The target was the Hypp1036 protein of Branchiostoma lanceolatum.

Target sequence: MSGQEKYKGVAFLPKPSDPKDGLAKVTLKISSLMDQSWPGISVTEVMVPPGTSVYNLMLQAAHDGAVEFEAVWSGKNWSHFIYSINGLKEMQPAAESYTVWAFGDGERNSFHRDVDLVSVKDGDIIEFLYTRFK

Starting binder sequence: QIIYFFDFYFFFNEKNYEIAFKILEKLSPLFQKLIKKAKKEGIDVNEMLRLNRDELRKIVRSILEEYGIPLSDDEVDQIIKQAYYQFQYQQYLQ

Predicted starting complex, target first:
Amino acid sequence: MSGQEKYKGVAFLPKPSDPKDGLAKVTLKISSLMDQSWPGISVTEVMVPPGTSVYNLMLQAAHDGAVEFEAVWSGKNWSHFIYSINGLKEMQPAAESYTVWAFGDGERNSFHRDVDLVSVKDGDIIEFLYTRFK
Amino acid sequence: QIIYFFDFYFFFNEKNYEIAFKILEKLSPLFQKLIKKAKKEGIDVNEMLRLNRDELRKIVRSILEEYGIPLSDDEVDQIIKQAYYQFQYQQYLQ
């Protein structure tokens, strides 16, 4: 379990004092297929420099107070894996009940987990979806 | 700012922010070079960072050696990623 150190992305920072300098506006969606009434479901807008990774988008969102998350670094993948959002953790191996946090563009046609290797641009939608993994 | 360095600070066990600022200062010119190179070559800047991780690691380790701090490649890589986050944000706070 190398690199398995909990990272609590909750932080407090002031918002940028001059956001007109070309920041990207990204829609961040937190969704659950397992419990659609879960209070951690949200849709927010996050301002980040263009080319910011999805992981750093989540750091900024946490800084803004819009989300809490936990992640573990994988040197093999050169990326974090987010395993908990707003207190909802991935279910570890039991028979067939794995769950995962995966992200995509909101169309739910493809999903990714390598949050450090995908960047965002203005107008993007990033949706983290809690779902059953087979 | 102290809040932006929170996870940085955690890696150094609250020793001081001096090391974090030196790392950011030394990495910043290379980050700017890699951003320009990624634009020129048409690849994702985060992939450009990954492709150049050995050079980035070398810079971080040279500073850590000055302070006698031995860290694994995984820990150094996380420092690089967090420094890049801080670097990007500082471009918009001035």
């Amino acid at each position: 379990m190398s690199g398995q150190e909990k990272y609590k992305g909750v932080a407090f920072l002031p918002k940028p004092s001059d956001p007109k300098d070309g920041l990207a506006k990204v829609t961040l969606k937190i969704s659950s297929l397992m419990d659609q009434s879960w209070p951690g479901i949200s849709v927010t807008e996050v301002m980040v420099p263009p080319g910011t990774s999805v992981y750093n988008l989540m750091l900024q969102a946490a800084h803004d107070g819009a989300v809490e998350f936990e992640a573990v670094w994988s040197g093999k993948n050169w990326s974090h894996f987010i395993y908990s959002i707003n207190g909802l953790k991935e279910m570890q191996p039991a028979a067939e009940s794995y769950t995962v946090w995966a992200f995509g563009d909101g169309e739910r046609n493809s999903f990714h987990r390598d949050v450090d290797l995908v960047s965002v641009k203005d107008g993007d939608i990033i949706e983290f979806l809690y779902t059953r993994f087979k | 700012q102290i809040i932006y360095f929170f996870d940085f600070y955690f890696f150094f066990n609250e020793k001081n922010y001096e090391i974090a600022f030196k790392i950011l200062e030394k990495l910043s010119p290379l980050f700017q070079k890699l951003i320009k190179k990624a634009k020129k070559e048409g690849i994702d800047v985060n992939e450009m960072l990954r492709l150049n991780r050995d050079e980035l690691r070398k810079i971080v380790r040279s500073i850590l050696e000055e302070y006698g701090i031995p860290l694994s490649d995984d820990e150094v890589d996380q420092i690089i990623k967090q420094a890049y986050y801080q670097f990007q944000y500082q471009q918009y706070l001035q």

All structures and binding effects described here were computed, and confirming them would require experiments.

## Mutant 1: F5L/Y92A

F5L/Y92A outperformed the starting design in silico by a wide margin and became the incumbent. In the binder's helix 3, Y92 had rested against the target's D21, G22 and L23, whereas A92 met P49 in a shifted pose. The binder's Y85 also reached P49, and its Y89 reached L23. In the N-terminal loop, L5 took over contact with the target's F12 from I3. Removing the bulky tyrosine may have let the helix settle differently, although neither edit was tested alone.

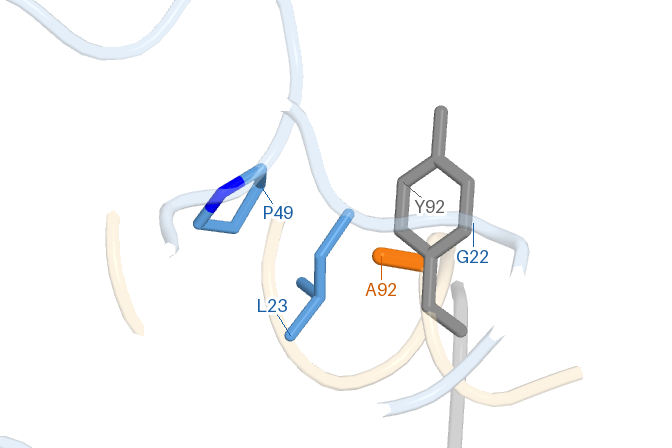
Y92A near the target's G22, L23 and P49, with the old binder laid onto the new pose, the old side chain gray, the new one orange and target residues blue. Only one of the repeated predictions is pictured each time, with dashes for its possible hydrogen bonds; the text goes by what most predictions agree on, which may be fewer bonds.

## Mutant 2: K81D

K81D was predicted to be very harmful. In helix 3, K81 had lain against the target's W73 and W78 and formed a salt bridge with D116. With aspartate, no reliable binding pose emerged. Lysine offers a hydrocarbon stem to aromatic rings and a positive tip to an acid, so the edit probably sacrificed both while bringing like charges together.

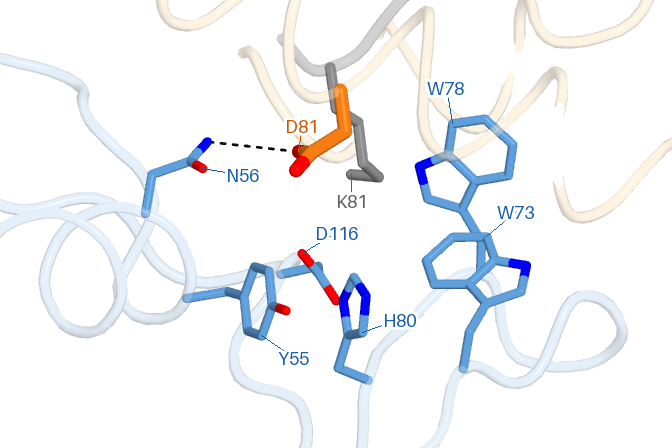
K81D beside the target's W73, W78 and D116.

## Mutant 3: Y4R/L49V/Q78A

With Y4R/L49V/Q78A, the modelled interface deteriorated sharply, and the binder could not be placed with confidence. Its loop residue Y4 had lacked a consistent contact, but L49 in helix 2 had leaned on the target's W78, and Q78 in helix 3 had touched W73 and hydrogen-bonded to H80. Shortening both may have stripped support from this aromatic patch.

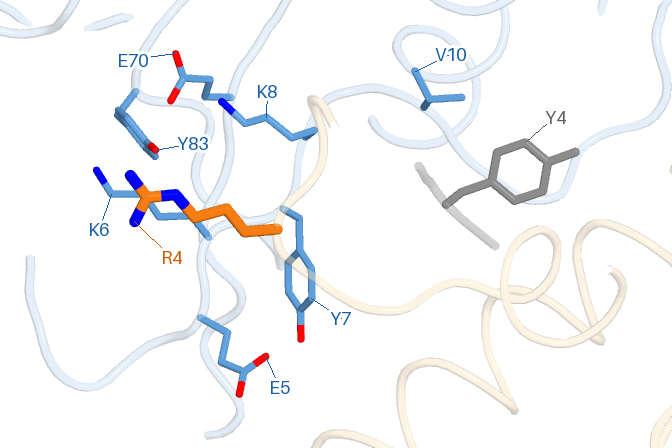
Y4R overlaid on the earlier pose, near the target's E5, K6 and Y7.

## Mutant 4: I80L/K81R/Y85L

I80L/K81R/Y85L, all in helix 3, gave a poorer predicted binder. Position 80 stayed at the fringe of the target's W78. R81 preserved the salt bridge to D116 and added a hydrogen bond to its backbone, but left W73. L85 retained the target's L13 and N56 while giving up P49, T52 and the tyrosine's hydrogen bond to Q60. Keeping the positive charge was thus insufficient here, perhaps because nonpolar contact had diminished.

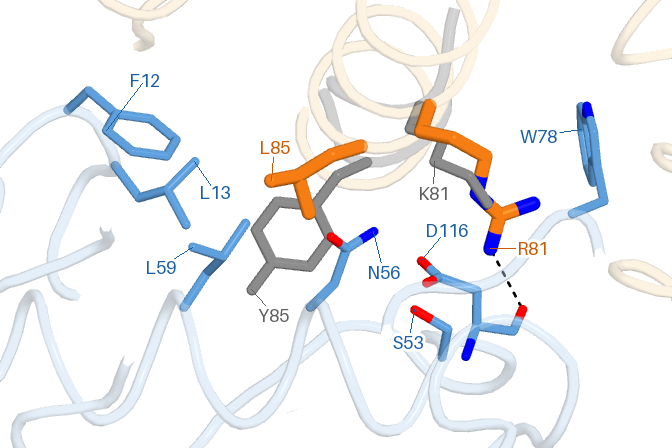
K81R and Y85L among the target's L13, N56, W78 and D116.

## Mutant 5: Y89W

Predicted affinity was much higher with Y89W, which was carried forward. Near the end of helix 3, the tyrosine had contacted the target's L23 and P49. Tryptophan kept these and extended to P14, P16 and V48, although the binder's Y85 lost P49 as the pose adjusted. The larger indole ring probably covered this hydrophobic, proline-rich surface more completely, and as a lone edit it could be credited with the gain.

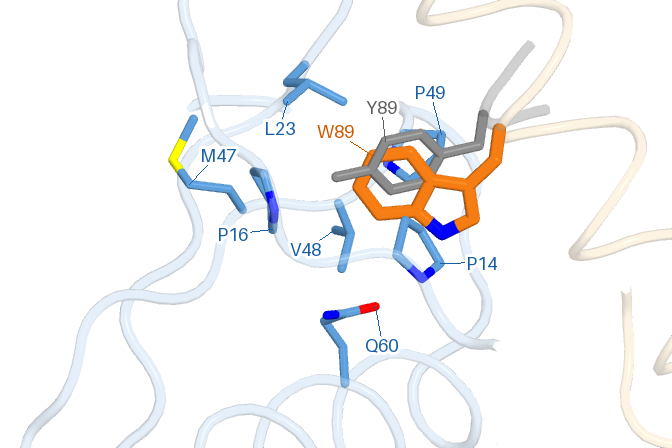
Y89W among the target's P14, P16, L23, V48 and P49.

## Mutant 6: Y17R

Y17R was predicted to be harmless but offered no advantage, so the incumbent stood. In helix 1, Y17 had only grazed the target's F12, and arginine found no lasting partner. The pose moved, but so marginal a contact appeared dispensable.

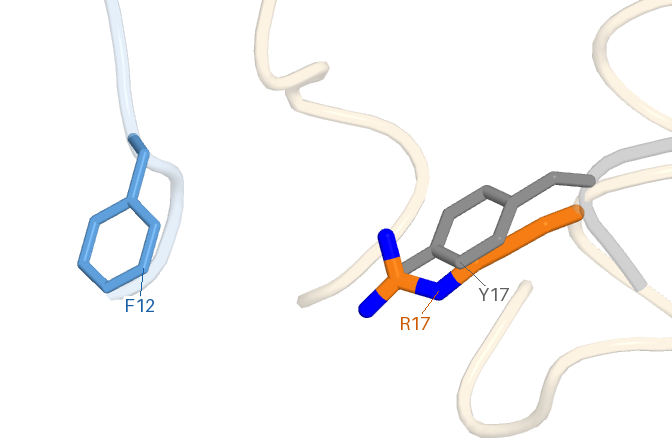
Y17R near the target's F12.

## Mutant 7: N46Q

N46Q left predicted affinity essentially unchanged and was not retained. In helix 2, N46 had hydrogen-bonded to the backbone of the target's G51 while lying against S53 and L117. Glutamine did the same and also reached S119. The shared amide group probably explained the tolerance, and the extra reach brought no evident benefit.

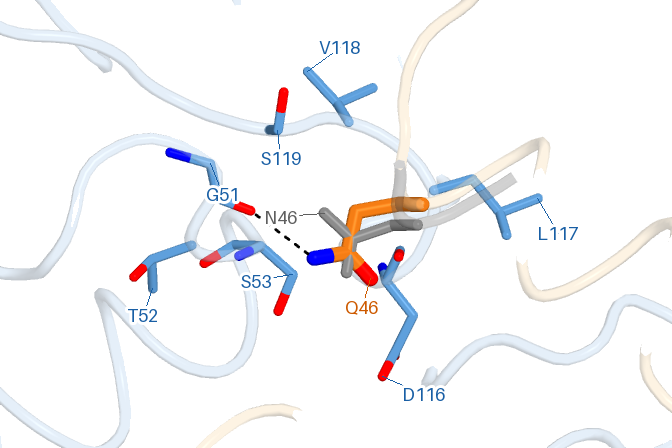
N46Q beside the target's G51, S53, L117 and S119.

## Mutant 8: N46S/D74K/D77E

N46S/D74K/D77E underperformed badly in silico. S46 abandoned the target's G51, S53 and L117, instead hydrogen-bonding to W78 through its own backbone. In helix 3, K74 touched W73 without the aspartate's hydrogen bond, and E77 bonded to W73 rather than W78. The binder's D44 also lost its hydrogen bonds to the target's S119. Together, the edits seemed to have displaced a network that depended on the length and chemistry of several polar groups.

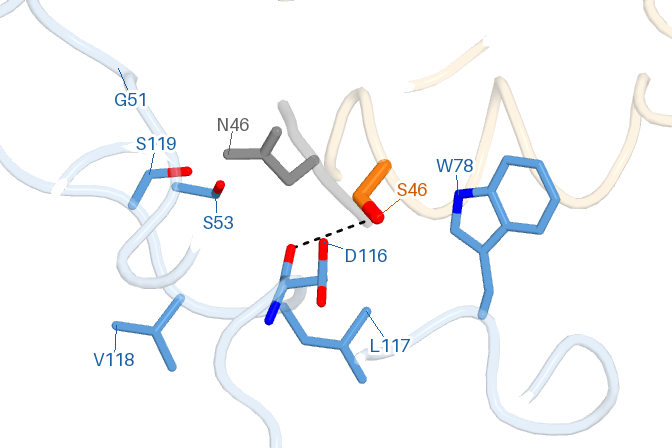
N46S with the target's G51, S53, W78 and L117.

## Mutant 9: I80M/K81A/W89N

A far poorer predicted binder, with no dependable pose, resulted from I80M/K81A/W89N. The binder's I80 had been peripheral, but alanine could not replace the salt bridge from K81 to the target's D116, and a small polar asparagine was ill suited to the proline-rich surface under W89. Either loss could plausibly have been responsible.

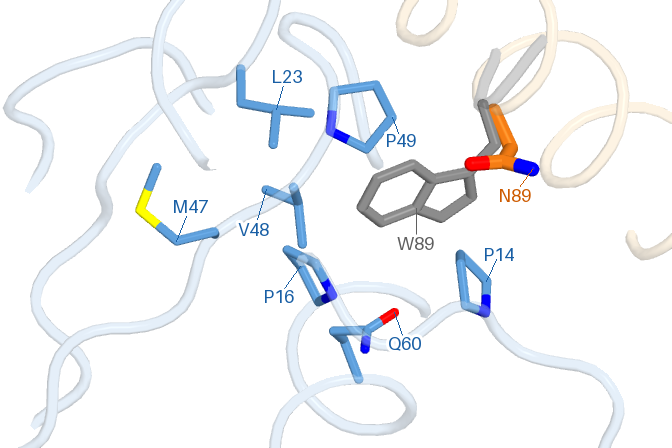
W89N overlaid on the earlier pose, near the target's P14, P16, L23 and P49.

## Mutant 10: L5E/N46K/D74L

L5E/N46K/D74L lowered predicted affinity substantially. The binder's L5 had by then only brushed the target's F12, and E5 made no regular contact. K46 traded the G51 hydrogen bond for a salt bridge with the target's D114, while L74 stayed against W73 but could not hydrogen-bond through its side chain. In the altered pose, the binder's D44 again lost S119. The new salt bridge apparently could not offset the disrupted polar network.

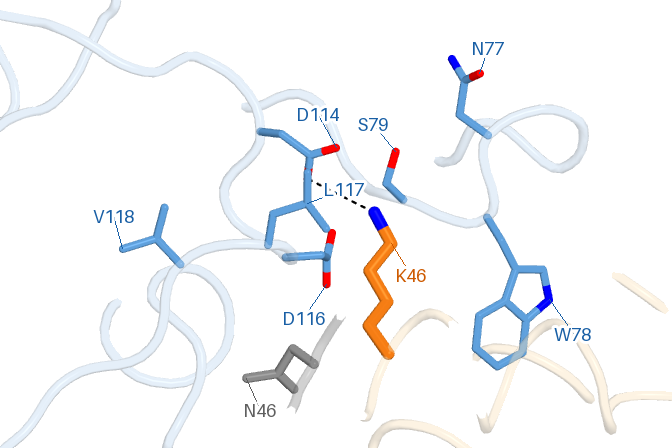
K46 of the N46K edit near the target's D114, D116 and L117.

## Mutant 11: D44Y/V45T/Q88Y

D44Y/V45T/Q88Y was predicted to be severely harmful, leaving the pose unresolved. In the loop before helix 2, D44 had hydrogen-bonded to both the backbone and side chain of the target's S119, while its neighbour V45 had skimmed G51. In helix 3, Q88 had lain against the target's P49 and bonded to the G51 backbone. Bulky tyrosines probably could not reproduce these close polar fits, though the individual effects remained unknown.

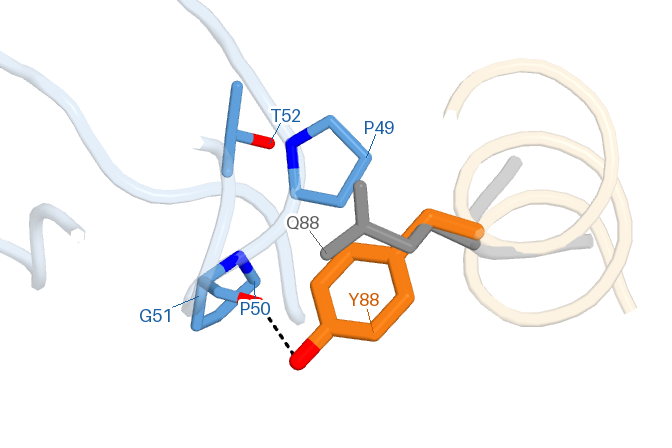
Q88Y beside the target's P49, P50, G51 and T52.

## Mutant 12: R53A/K81N

The modelled interface deteriorated with R53A/K81N. In helix 2, A53 still touched the target's W78, as arginine had, although the binder's L49 drew away from that ring. N81 made only glancing contacts and formed no salt bridge with the target's D116. This agreed with a preference for a long, positive side chain at position 81, but R53A may have contributed.

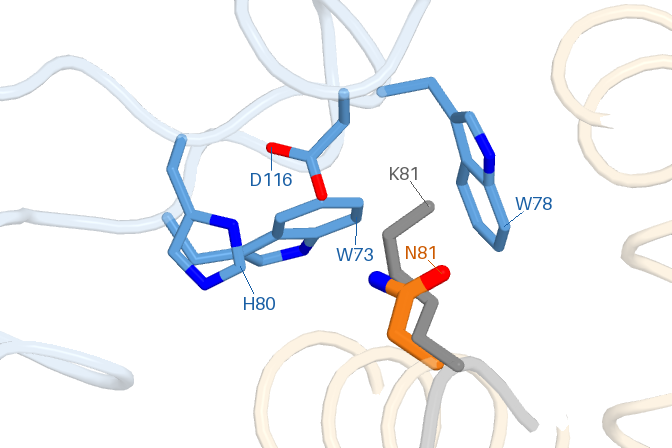
K81N near the target's W73, W78, H80 and D116.

## Mutant 13: D7R/D77L

D7R/D77L underperformed the incumbent in silico. The binder's loop residue D7 had touched the target's V10 and F12, whereas R7 merely approached L59 and H63. D77 had contacted both W73 and W78 of the target and hydrogen-bonded to the latter. Leucine lay against G75 and W78 without that bond, suggesting that hydrophobicity alone was a poor substitute for an acceptor of the indole NH.

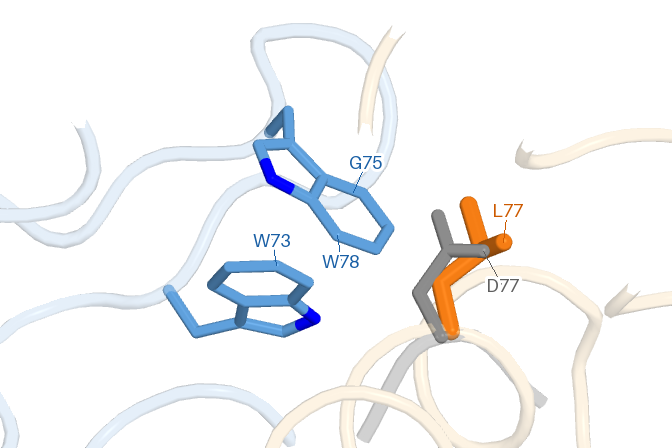
D77L beside the target's W73, G75 and W78.

## Mutant 14: F10R/D77W/Q78R

Predicted affinity was far lower for F10R/D77W/Q78R. Loop position 10 engaged the target neither before nor after. The binder's W77 still met the target's W73 and W78 but lacked the hydrogen bond to W78, and R78 lost both the glutamine's contact with W73 and its bond to H80. Added bulk seemed not to compensate for the missing hydrogen bonds.

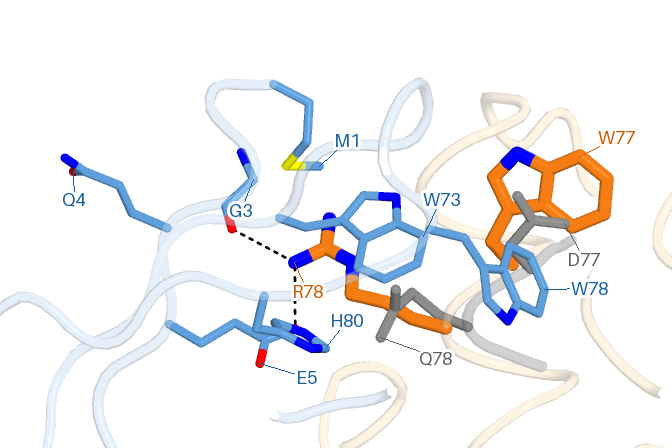
Q78R and D77W near the target's W73, W78 and H80.

## Mutant 15: F10W/N46L/D77W

F10W/N46L/D77W was a much poorer predicted binder, for which no convincing pose was found. The binder's F10 had made no persistent contact, so the likelier causes lay at positions 46 and 77. Leucine lacked the amide that had bonded to the target's G51, and tryptophan lacked the carboxylate that had bonded to W78.

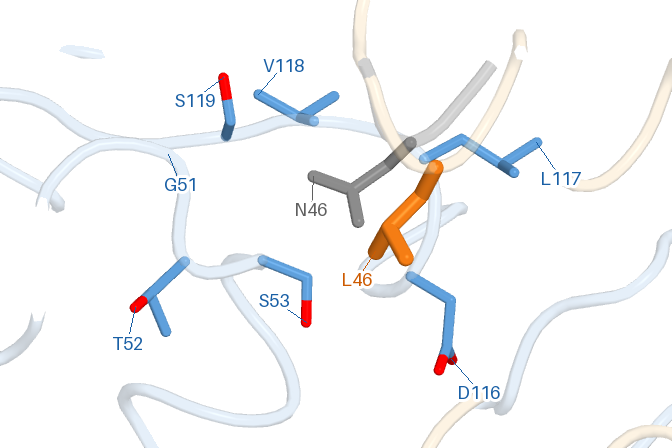
N46L overlaid on the earlier pose, near the target's G51, S53 and L117.

## Mutant 16: E14Q

E14Q performed on a par with the incumbent in silico and was set aside. Neither side chain at this helix 1 position consistently reached the target, which probably explained why removing the charge mattered little. The binder's W89 lost contact with the target's P14, at no apparent cost.

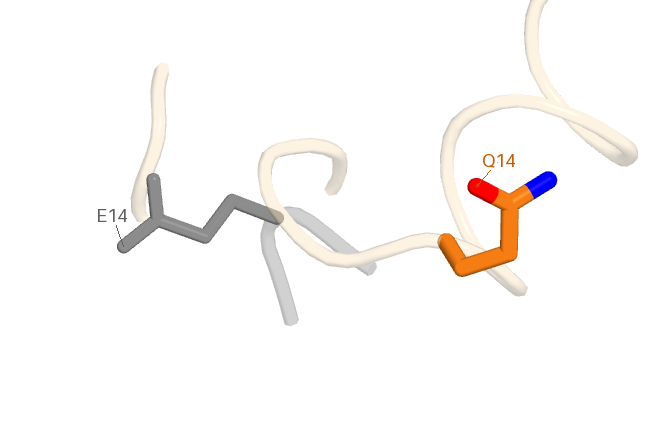
E14Q with the old binder laid onto the new pose and no target residue close enough to be drawn.

## Mutant 17: D7E/F10Y/W89Y

The modelled interface deteriorated greatly under D7E/F10Y/W89Y. In the binder's loop, E7 left the target's V10 and F12, and Y10 only grazed E5 and K6. Restoring tyrosine at position 89 kept the target's L23 and P49 but surrendered P14, P16 and V48. This mirrored mutant 5 and supported the value of the larger ring, although the loop edits may have shared responsibility.

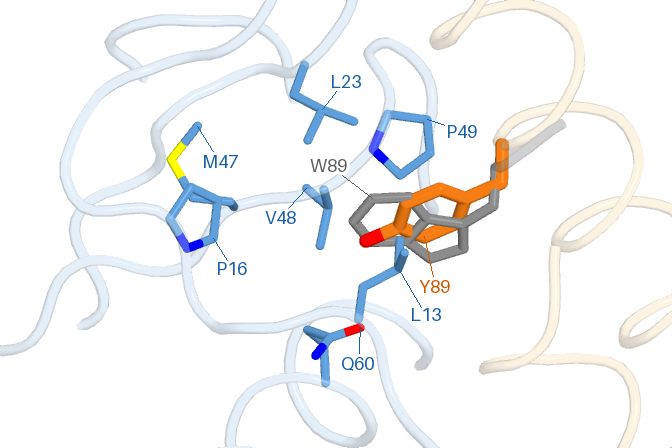
W89Y among the target's P16, L23, V48 and P49.

## Mutant 18: L27S/Y84F/Y85F

L27S/Y84F/Y85F was predicted to be helpful and replaced the incumbent. Positions 27, in helix 1, and 84, in helix 3, had no stable target contact in either form. F85 kept the tyrosine's contacts with the target's L13, T52 and N56 but lost the hydrogen bond to Q60, and the shifted pose brought the binder's V45 against G51. The hydroxyl at position 85 therefore seemed dispensable. The contacts did not clearly explain the gain, and no edit was isolated.

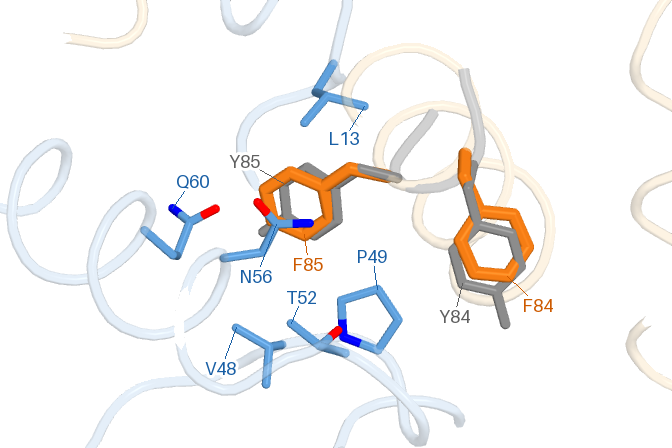
Y85F and Y84F near the target's L13, T52, N56 and Q60.

## Mutant 19: Q86R

Q86R was predicted to be neutral and was not adopted. In helix 3, Q86 had been at the edge of the target's L13, and arginine made no sustained contact. The binder's F85 also slipped off L13 as the pose moved, without an appreciable predicted penalty.

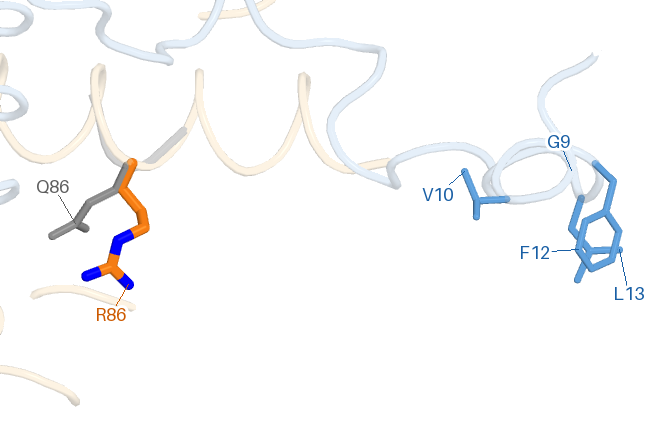
Q86R near the target's V10, F12 and L13.

## The resulting design and the target's preferences

The best design was mutant 18, which carried F5L/L27S/Y84F/Y85F/Y89W/Y92A relative to the start. It was a far better predicted binder than the starting design, and its interface was modelled with confidence.

Final binder sequence: QIIYLFDFYFFFNEKNYEIAFKILEKSSPLFQKLIKKAKKEGIDVNEMLRLNRDELRKIVRSILEEYGIPLSDDEVDQIIKQAFFQFQWQQALQ

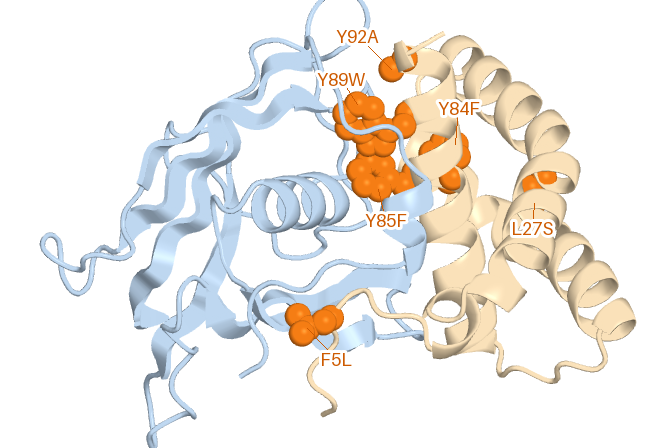
The final complex, with the target pale blue, the binder pale orange and side chains that differ from the start shown as orange spheres.

The predictions most clearly favored tryptophan at binder position 89, covering the target's P16, L23, V48 and P49, and lysine at position 81, lying along W73 and W78 and pairing with D116. Evidence from combined edits also favored an aromatic ring at position 85, with no need for a hydroxyl, and a small residue at position 92 beside the target's P49.

Around these positions, the preferred designs kept specific hydrogen bonds. An amide at binder position 46, either asparagine or glutamine, addressed the target's G51 backbone, as did Q88. The binder's D44, D74, D77 and Q78 bonded to the target's S119, W73, W78 and H80, respectively, while L49, R50 and R53 of helix 2 lay against W78. Apart from N46, these residues were altered only in combination or not at all, so their individual importance remained uncertain.

The predictions argued against an acidic or short side chain at position 81, a smaller one at position 89, and exchanging the hydrogen-bonding residues for bulky or hydrophobic ones. Single edits at the peripheral positions 14, 17 and 86 made little predicted difference.